# A minibinder and a bacterial GP-PDE domain

The target was a bacterial GP-PDE domain-containing protein.

Target sequence: MDFPENSLKAFQGAYDLGFRYMETDVHATKDGQLVAFHDDKLDRVTNSKGKVGEINFSDLSHALIGGTEPIPLLIELLEEFPDAKFNIDPKHDGAVEPLAEIIVRTNSANRVCVGSFLMKE

Starting binder sequence: MKTKFQVEASNGKFSLAVVIDPDNREASIRMLRRLLRKVLEANPEFTEEEIEAYLDELFEFAQ

Predicted starting complex, target first:
């Protein structure tokens, strides 16, 4: 049975249970959109194939986790859960500038930690 | 051991945590400088000169 990991519903479920500390990897699409997604390829957990970094977001938006759930944009998570804290791991160099732009645009710096998600200090 | 920094404005209204990967320190520092510069430049409390000086000092001990 597939669980819709990295889906908005999975984050919402944790949030509804009272969790306010979230962790996610992010990948940049070919056109610079940041998505919350674990693997660098779509193949294992979605109904689509290919590397996230080589696909424009408009094509990626058709990929469904577990065949049912869309891959969320990072900005959607930050705006949907404004009182949650996020540990964000940019998985490659192309994610750095889009991540900075999102942090500034959402004014989320005070609730974001960028880098390794293993640090609990 | 990972190294974590808290980048804070003097008025206490801005804070961003970052973590250096000890297994890729030099690359981690280069990436984090790019990230922090762009974020700090959006904060009216920091001038360009202050940002560069701060980033130099912040990452001096990480070398």
């Amino acid at each position: 049975m597939d669980f819709p990991e990295n889906s908005l519903k999975a984050f919402q479920g944790a949030y509804d249970l009272g969790f306010r500390y979230m962790e996610t990897d992010v990948h940049a699409t070919k056109d610079g959109q940041l998505v919350a997604f674990h693997d660098d390829k779509l193949d294992r957990v979605t109904n689509s194939k290919g590397k996230v970094g080589e696909i424009n977001f408009s094509d990626l938006s058709h990929a469904l986790i577990g065949g049912t759930e869309p891959i969320p944009l990072l900005i959607e998570l930050l705006e949907e859960f404004p009182d949650a804290k996020f540990n964000i791991d940019p998985k490659h160099d192309g994610a750095v500038e889009p991540l900075a732009e999102i942090i500034v645009r959402t004014n989320s710096a005070n609730r974001v930690c960028v880098g390794s998600f293993l640090m609990k200090e | 051991m990972k190294t974590k920094f808290q980048v804070e404005a003097s008025n206490g209204k801005f804070s961003l945590a970052v973590v250096i990967d000890p297994d890729n320190r030099e690359a981690s520092i280069r990436m984090l400088r790019r990230l922090l510069r762009k974020v700090l430049e959006a904060n009216p409390e920091f001038t360009e000169e202050e940002i560069e000086a701060y980033l130099d000092e912040l990452f001096e001990f990480a070398q």

Binding was never measured: every structure and effect described here came from a structure prediction model.

## The second strand and the first helix

The first mutant combined L16->V and V18->M in the binder's second strand with R34->N and L35->F in its first helix. L16 had rested against the target's A109 and V112, and V18 had grazed V114. R34 had formed a salt bridge with the target's D93 and touched V96, while L35 had nestled among L99, A100 and V114. The set was predicted to destabilize the complex severely, and the starting design remained the reference. The mutant could not be placed reliably. An altered fit at the two leucines was a plausible cause, though no substitution was isolated.

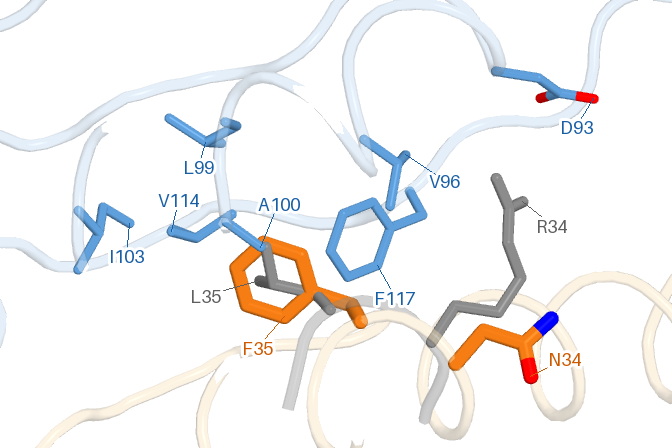
L35->F and R34->N near the target's D93, V96, L99, A100 and V114, with old side chains gray, new ones orange and target residues blue. Dashes in these pictures mark polar contacts in a single prediction; only those that persist from model to model count as bonds in the text.

Next came N24->H in a binder loop and A27->R in the first helix, where neither original residue had lasting contact with the target. Predicted stability was essentially unchanged, and the pair was not kept. The new side chains also failed to engage the target, which probably explained the indifference.

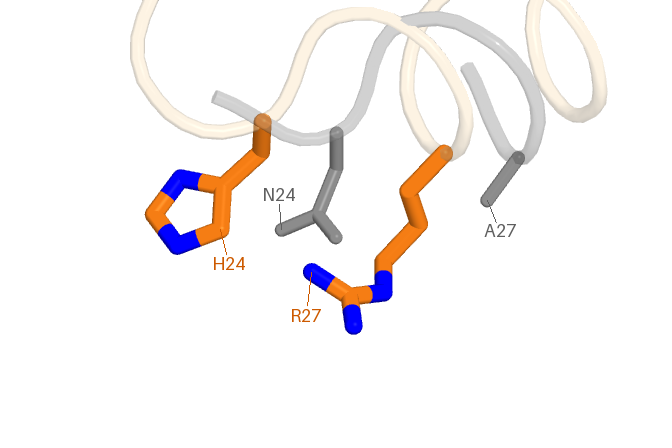
N24->H and A27->R, with no target residue near enough to be drawn.

L16->K and V19->L both lay in the second strand, replacing the leucine beside the target's A109 and V112 and a valine whose backbone was hydrogen-bonded to that of V114. Together they were predicted to destabilize the complex. The binding geometry became uncertain, perhaps because lysine brought a charge to a nonpolar patch, or because leucine fitted poorly beside the paired strands.

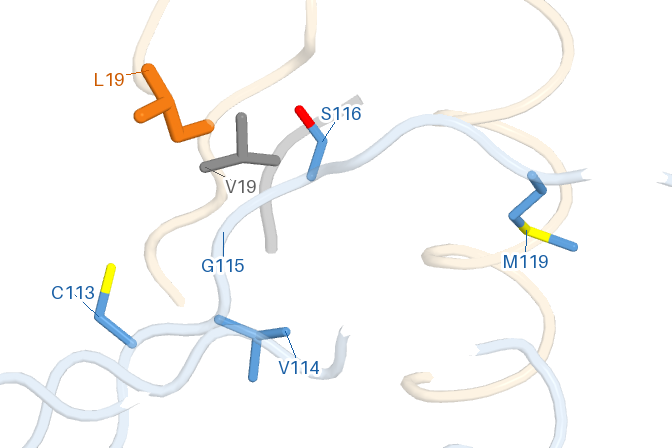
V19->L beside the target's C113, V114, G115 and S116.

R34->E and K38->Y replaced two positive charges on the first helix. R34 had paired with the target's D93 and touched V96; K38 had paired with E101 and lain along E97 and A100. The predicted complex was about as stable as before, so the reference stood. Both salt bridges disappeared, but E34 still touched V96, Y38 covered V96, E97 and A100, and the binder's D21 gained a hydrogen bond to the target's L118 backbone. The ion pairs appeared dispensable, or at least replaceable.

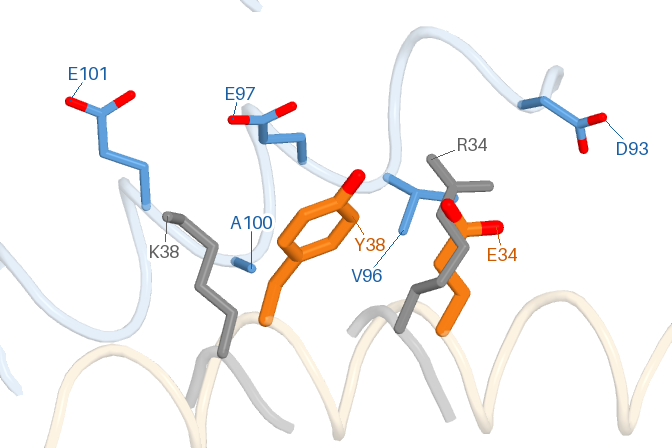
K38->Y and R34->E facing the target's D93, V96, E97, A100 and E101.

The following mutant carried K2->Y, F14->R, A17->L and L32->I. The loop residues K2 and F14 had, respectively, brushed the target's S116, L118 and M119 and leaned on A109. In the strand, A17 had touched the target's C113 and made backbone hydrogen bonds to V112 and V114; in the helix, L32 had just reached V114. The model predicted a destabilized complex and gave no dependable arrangement. Crowding by leucine at position 17 was one possibility among several.

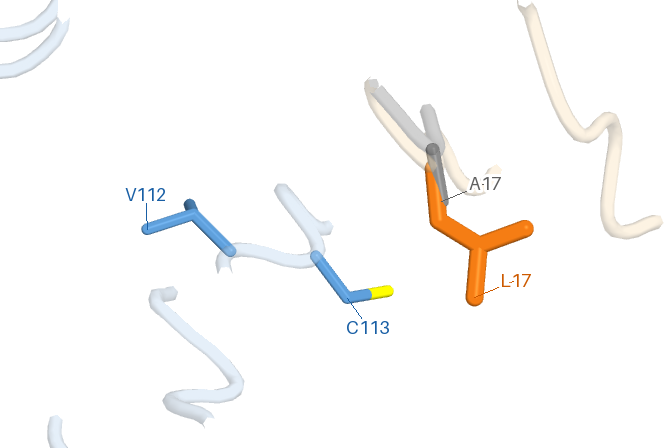
A17->L next to the target's V112 and C113.

K4->R, S15->P, M31->P and R34->N were then made together. K4, in the first strand, had skimmed the target's C113, and S15 had shared a backbone hydrogen bond with N110. M31 and R34 had both met the target's V96, with R34 also bridging to D93. Destabilization was predicted, with the binder's position left in doubt. Proline has no amide hydrogen to donate, so it may have disturbed the strand pairing at position 15 or the helix at position 31.

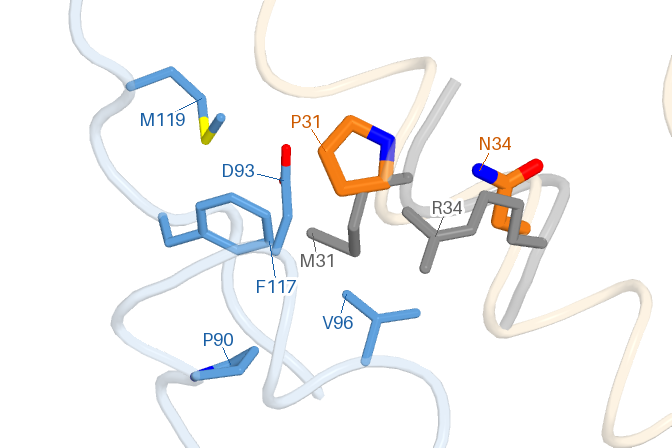
M31->P and R34->N near the target's P90, D93 and V96.

T3->V and K13->G changed two binder loop residues that had no persistent partner on the target. They left predicted stability about where it was and were dropped. Neither replacement made a lasting contact, suggesting that these side chains mattered little to recognition.

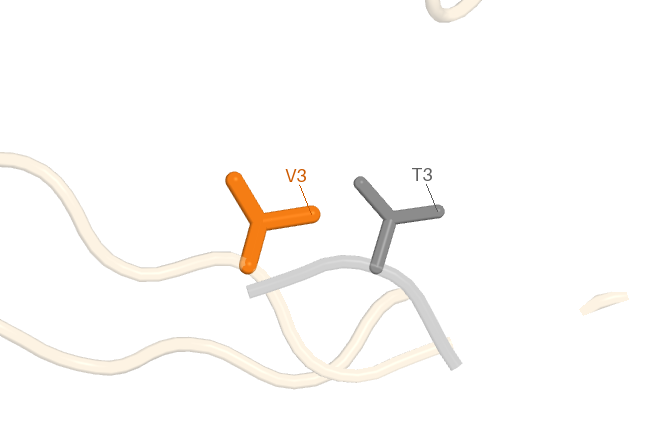
T3->V, with the old binder superposed on the new pose and no target residue within drawing range.

Another mutant joined L16->F and V19->Y in the strand to R34->N and V39->L in the helix. L16 had contacted the target's A109 and V112, V19 the V114 backbone, R34 both D93 and V96, and V39 the nonpolar cluster of A100, I103 and V104. The predicted destabilization was large, and no trustworthy binding mode emerged. Three nonpolar residues had grown at once, which may have kept strand and helix from seating together.

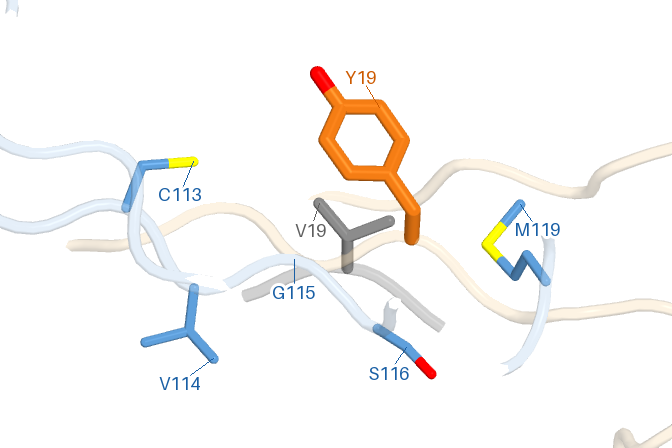
V19->Y alongside the target's C113, V114, G115 and S116.

## The strand pairing and its flanks

K4->Y, F14->P, L16->F and A17->E altered the binder's strands and an adjoining loop. K4 had lightly touched the target's C113, F14 and L16 had shared A109, and L16 had also met V112. A17 had lain against the target's C113, bonded to the backbone on either side. This combination was predicted to destabilize the complex. Its contacts could not be assigned with confidence, but a bulky ring at 16 or a partly buried carboxylate at 17 could have hindered pairing.

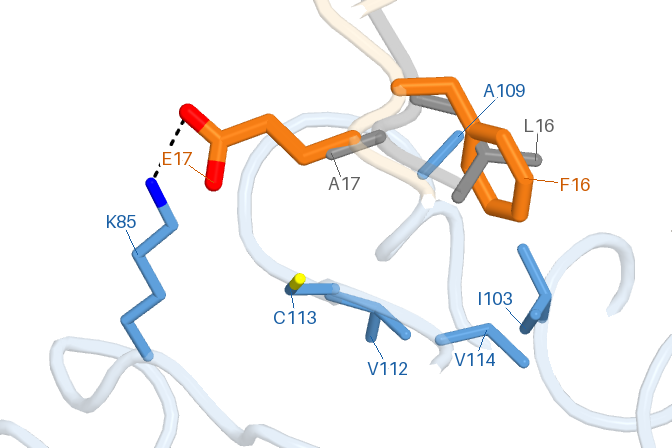
A17->E and L16->F among the target's I103, A109, V112, C113 and V114.

The next substitutions were K2->P, L16->I, A17->P and K38->L. K2 had been in glancing contact with the target's S116, L118 and M119, and L16 had met A109 and V112. A17 had bonded to the target's V112 and V114, and K38 had reached across E97 and A100 to pair with E101. No appreciable change in stability was predicted, and none was retained. P2 made no lasting contact, I16 touched the target's I103 and A109, and L38 kept E97 and A100. P17 held on to C113 and V114 but lost the V112 bond, and the bond from the binder's S15 to N110 also vanished. Nonpolar contacts may have offset the reduced pairing.

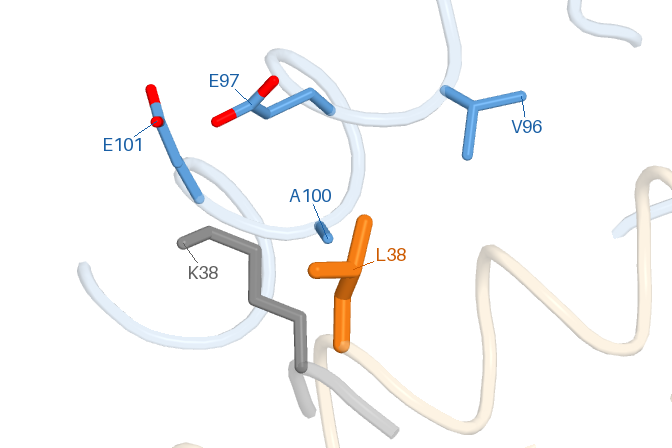
K38->L opposite the target's V96, E97, A100 and E101.

K2->Y, S15->Y, L16->T and L35->A followed. K2 had grazed the target around S116, S15 had bonded to the N110 backbone, L16 had covered A109 and V112, and L35 had sat among L99, A100 and V114. The mutant was predicted to destabilize the complex sharply, leaving no credible docked structure. Shortening both leucines probably removed needed hydrophobic surface. Since L35->F had also belonged to a strongly destabilizing set, position 35 may have required a close match in size.

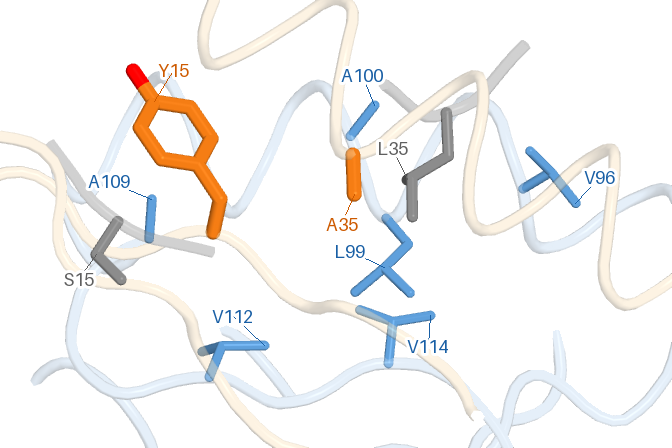
L35->A and S15->Y, superposed on the earlier design's pose, near the target's L99, A100, A109, V112 and V114.

S15->Y and V19->A changed two strand residues that had made backbone hydrogen bonds to the target's N110 and V114, respectively. The pair was predicted to destabilize the complex. Both bonds survived, however, and Y15 added contact with N110, so the contacts did not explain the result. Valine favors a strand conformation more than alanine, leucine or tyrosine does, which might have mattered in all the position 19 mutants.

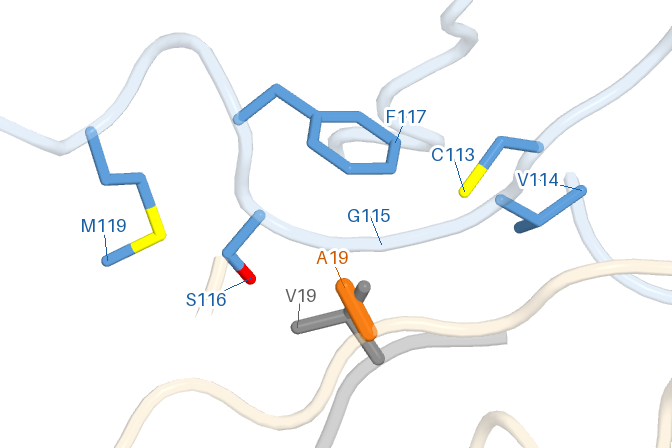
V19->A beside the target's V114, G115, S116 and F117.

K4->I and A17->P replaced the lysine that had skimmed the target's C113 and the alanine that had touched C113 and bonded to V112 and V114. Their predicted effect was neutral, and the starting design was still the reference. I4 had no regular partner. P17 again preserved the C113 contact and V114 bond, while the V112 bond and the S15 bond to the target's N110 were lost. That end of the pairing seemed able to loosen at little cost.

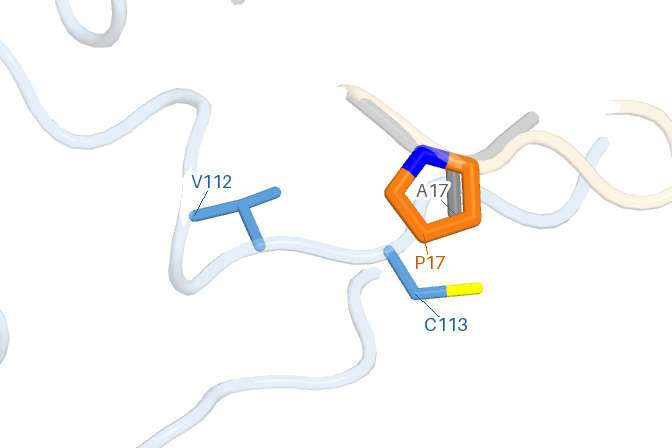
A17->P against the target's V112 and C113.

## The helix face and neighboring loops

A27->R and R34->L both lay in the first helix. A27 had made no sustained contact, whereas R34 had engaged the target's D93 and V96. The pair was predicted to stabilize the complex and became the new reference. R27 hydrogen-bonded to the target's S116, including its backbone, and lay against L118, which the binder's N24 now also touched. L34 kept the V96 contact without the salt bridge, and the binder's K38 lost the target's E101. Leucine plausibly suited the nonpolar V96 while arginine reached a polar loop. A27->R had been neutral alongside N24->H, so any benefit apparently depended on context.

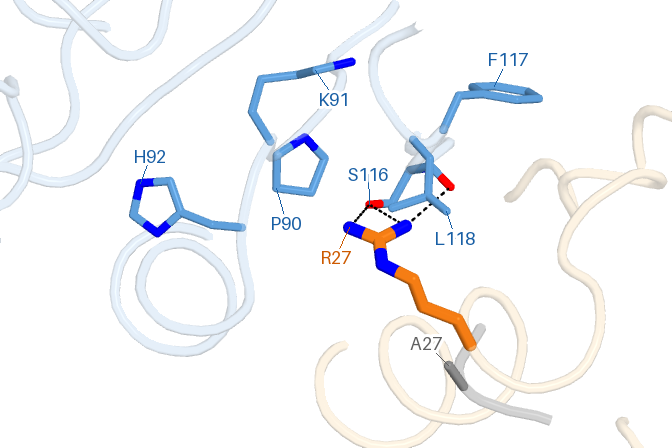
A27->R near the target's K91, H92, S116 and L118.

On this background, A17->I and L34->G replaced the strand alanine beside the target's C113, bonded to V112 and V114, and the new leucine on V96. A steep loss of stability was predicted, and both were discarded. The binder's placement was unresolved. Isoleucine may have been too bulky where alanine and the compact proline had fitted, while glycine offered V96 no side chain and tends to weaken helices.

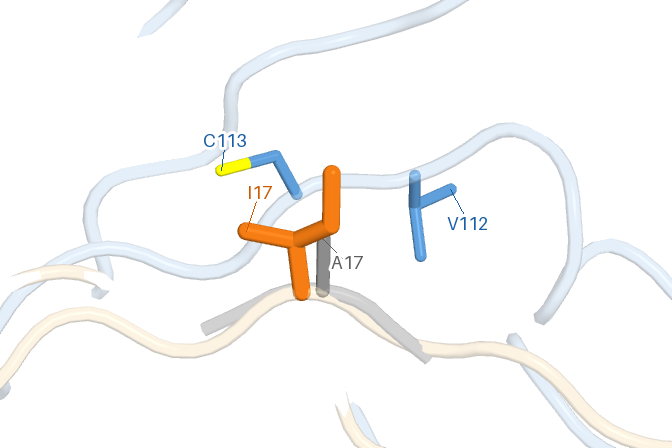
A17->I adjacent to the target's V112 and C113.

D21->Y and M31->Y introduced two aromatic rings. In the reference, the loop residue D21 had touched the target's F117, and the helical M31 had fitted among H92, V96 and S116. These substitutions were predicted to destabilize the complex greatly, with no reliable structure to inspect. A flexible methionine may have followed this surface better than either tyrosine or the earlier proline, although position 21 could equally have been responsible.

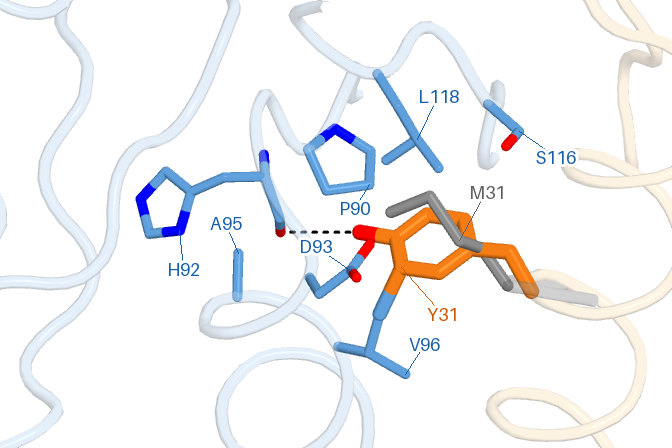
M31->Y amid the target's P90, H92, D93, V96 and S116.

K2->R and K38->L changed a loop lysine that by then touched the target's C113 and a helical lysine that lay over E97 and A100, salt-bridged to E97. The mutant was predicted to stabilize the complex substantially and took over as the reference. R2 made no lasting contact, and L38 retained E97 and A100 without the ion pair. Elsewhere, the binder's R27 bonded to the target's K91 backbone, M31 reached P90, and D21 shifted from F117 to S116; L16 and A17 lost their links to V112. Leucines 34, 35 and 38 plausibly formed a continuous hydrophobic face. K38->L had appeared in a neutral mutant when position 34 was arginine, and was never tested alone.

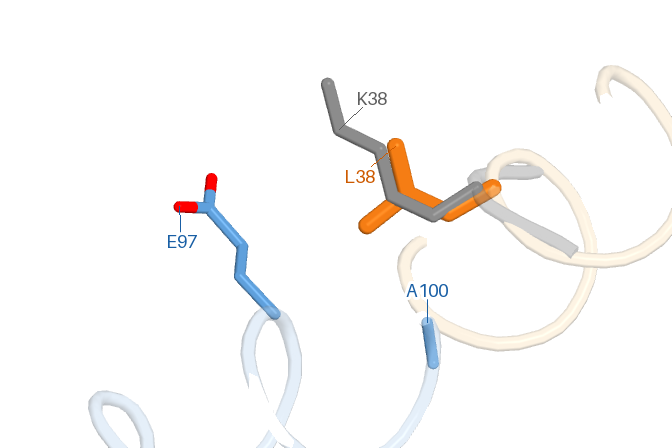
K38->L over the target's E97 and A100.

F5->Y, L16->I, N24->H and F59->E were added to that reference. L16 had touched the target's A109, while F5 in the first strand, N24 in a loop and F59 in the second helix had no consistent target partners. The set was predicted to stabilize the complex further and was kept. I16 contacted both A109 and V112 of the target, H24 met L118, and R27 gained a hydrogen bond to S116. The binder's D21 lost S116 and V39 lost V104, while Y5 and E59 remained unengaged. Isoleucine, strand-favoring and the same size as leucine, may have helped, but the credit could not be divided.

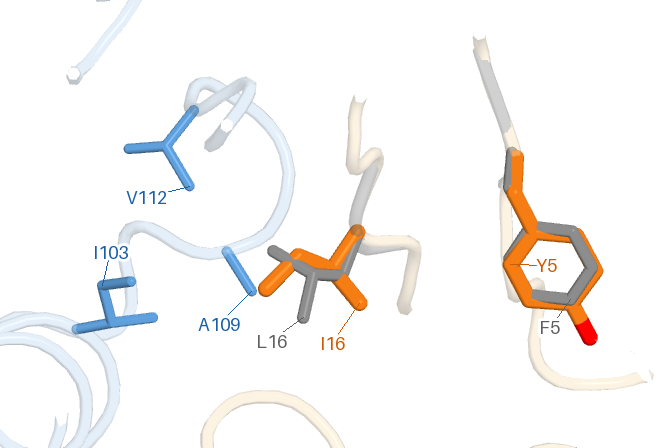
L16->I and F5->Y, shown with the target's I103, A109 and V112.

## The interface as a whole

That mutant was the best overall, with a confidently modelled interface and a predicted stability far above that of the start. It carried K2->R, F5->Y, L16->I, N24->H, A27->R, R34->L, K38->L and F59->E.

Final binder sequence: MRTKYQVEASNGKFSIAVVIDPDHRERSIRMLRLLLRLVLEANPEFTEEEIEAYLDELEEFAQ

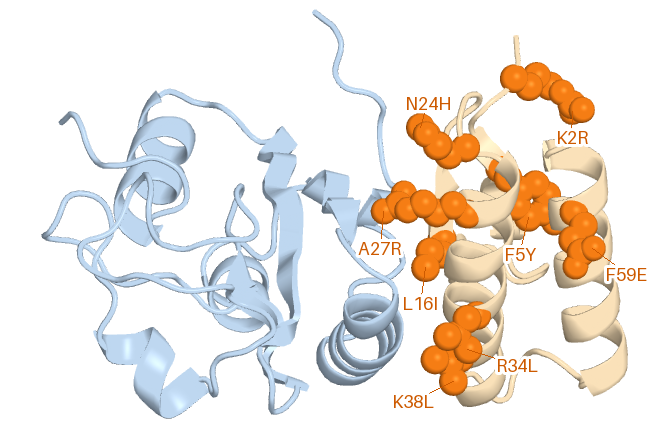
The final complex, with the target pale blue, the binder pale orange and side chains that differ from the start as orange spheres.

The predictions favored a binder strand paired with the target's backbone, through S15 at N110 and through A17 and V19 at V114. Along it, they preferred isoleucine or leucine at 16 against the target's A109 and V112, a compact residue at 17 beside C113, and valine at 19.

On the helix, they favored a nonpolar face of M31, L34, L35, L38 and V39 over the target's V96, L99, A100 and I103. Polar contacts sat at its edge, with the binder's R27 reaching the target's K91 backbone and S116, and R30 pairing with D93. The original salt bridges from positions 34 and 38 were not required.

Although the evidence came from combined substitutions, the predictions argued against charged, polar, smaller or aromatic residues at binder position 16, long or branched side chains at 17, size changes at 19 or 35, proline or tyrosine at 31, and glycine or asparagine at 34.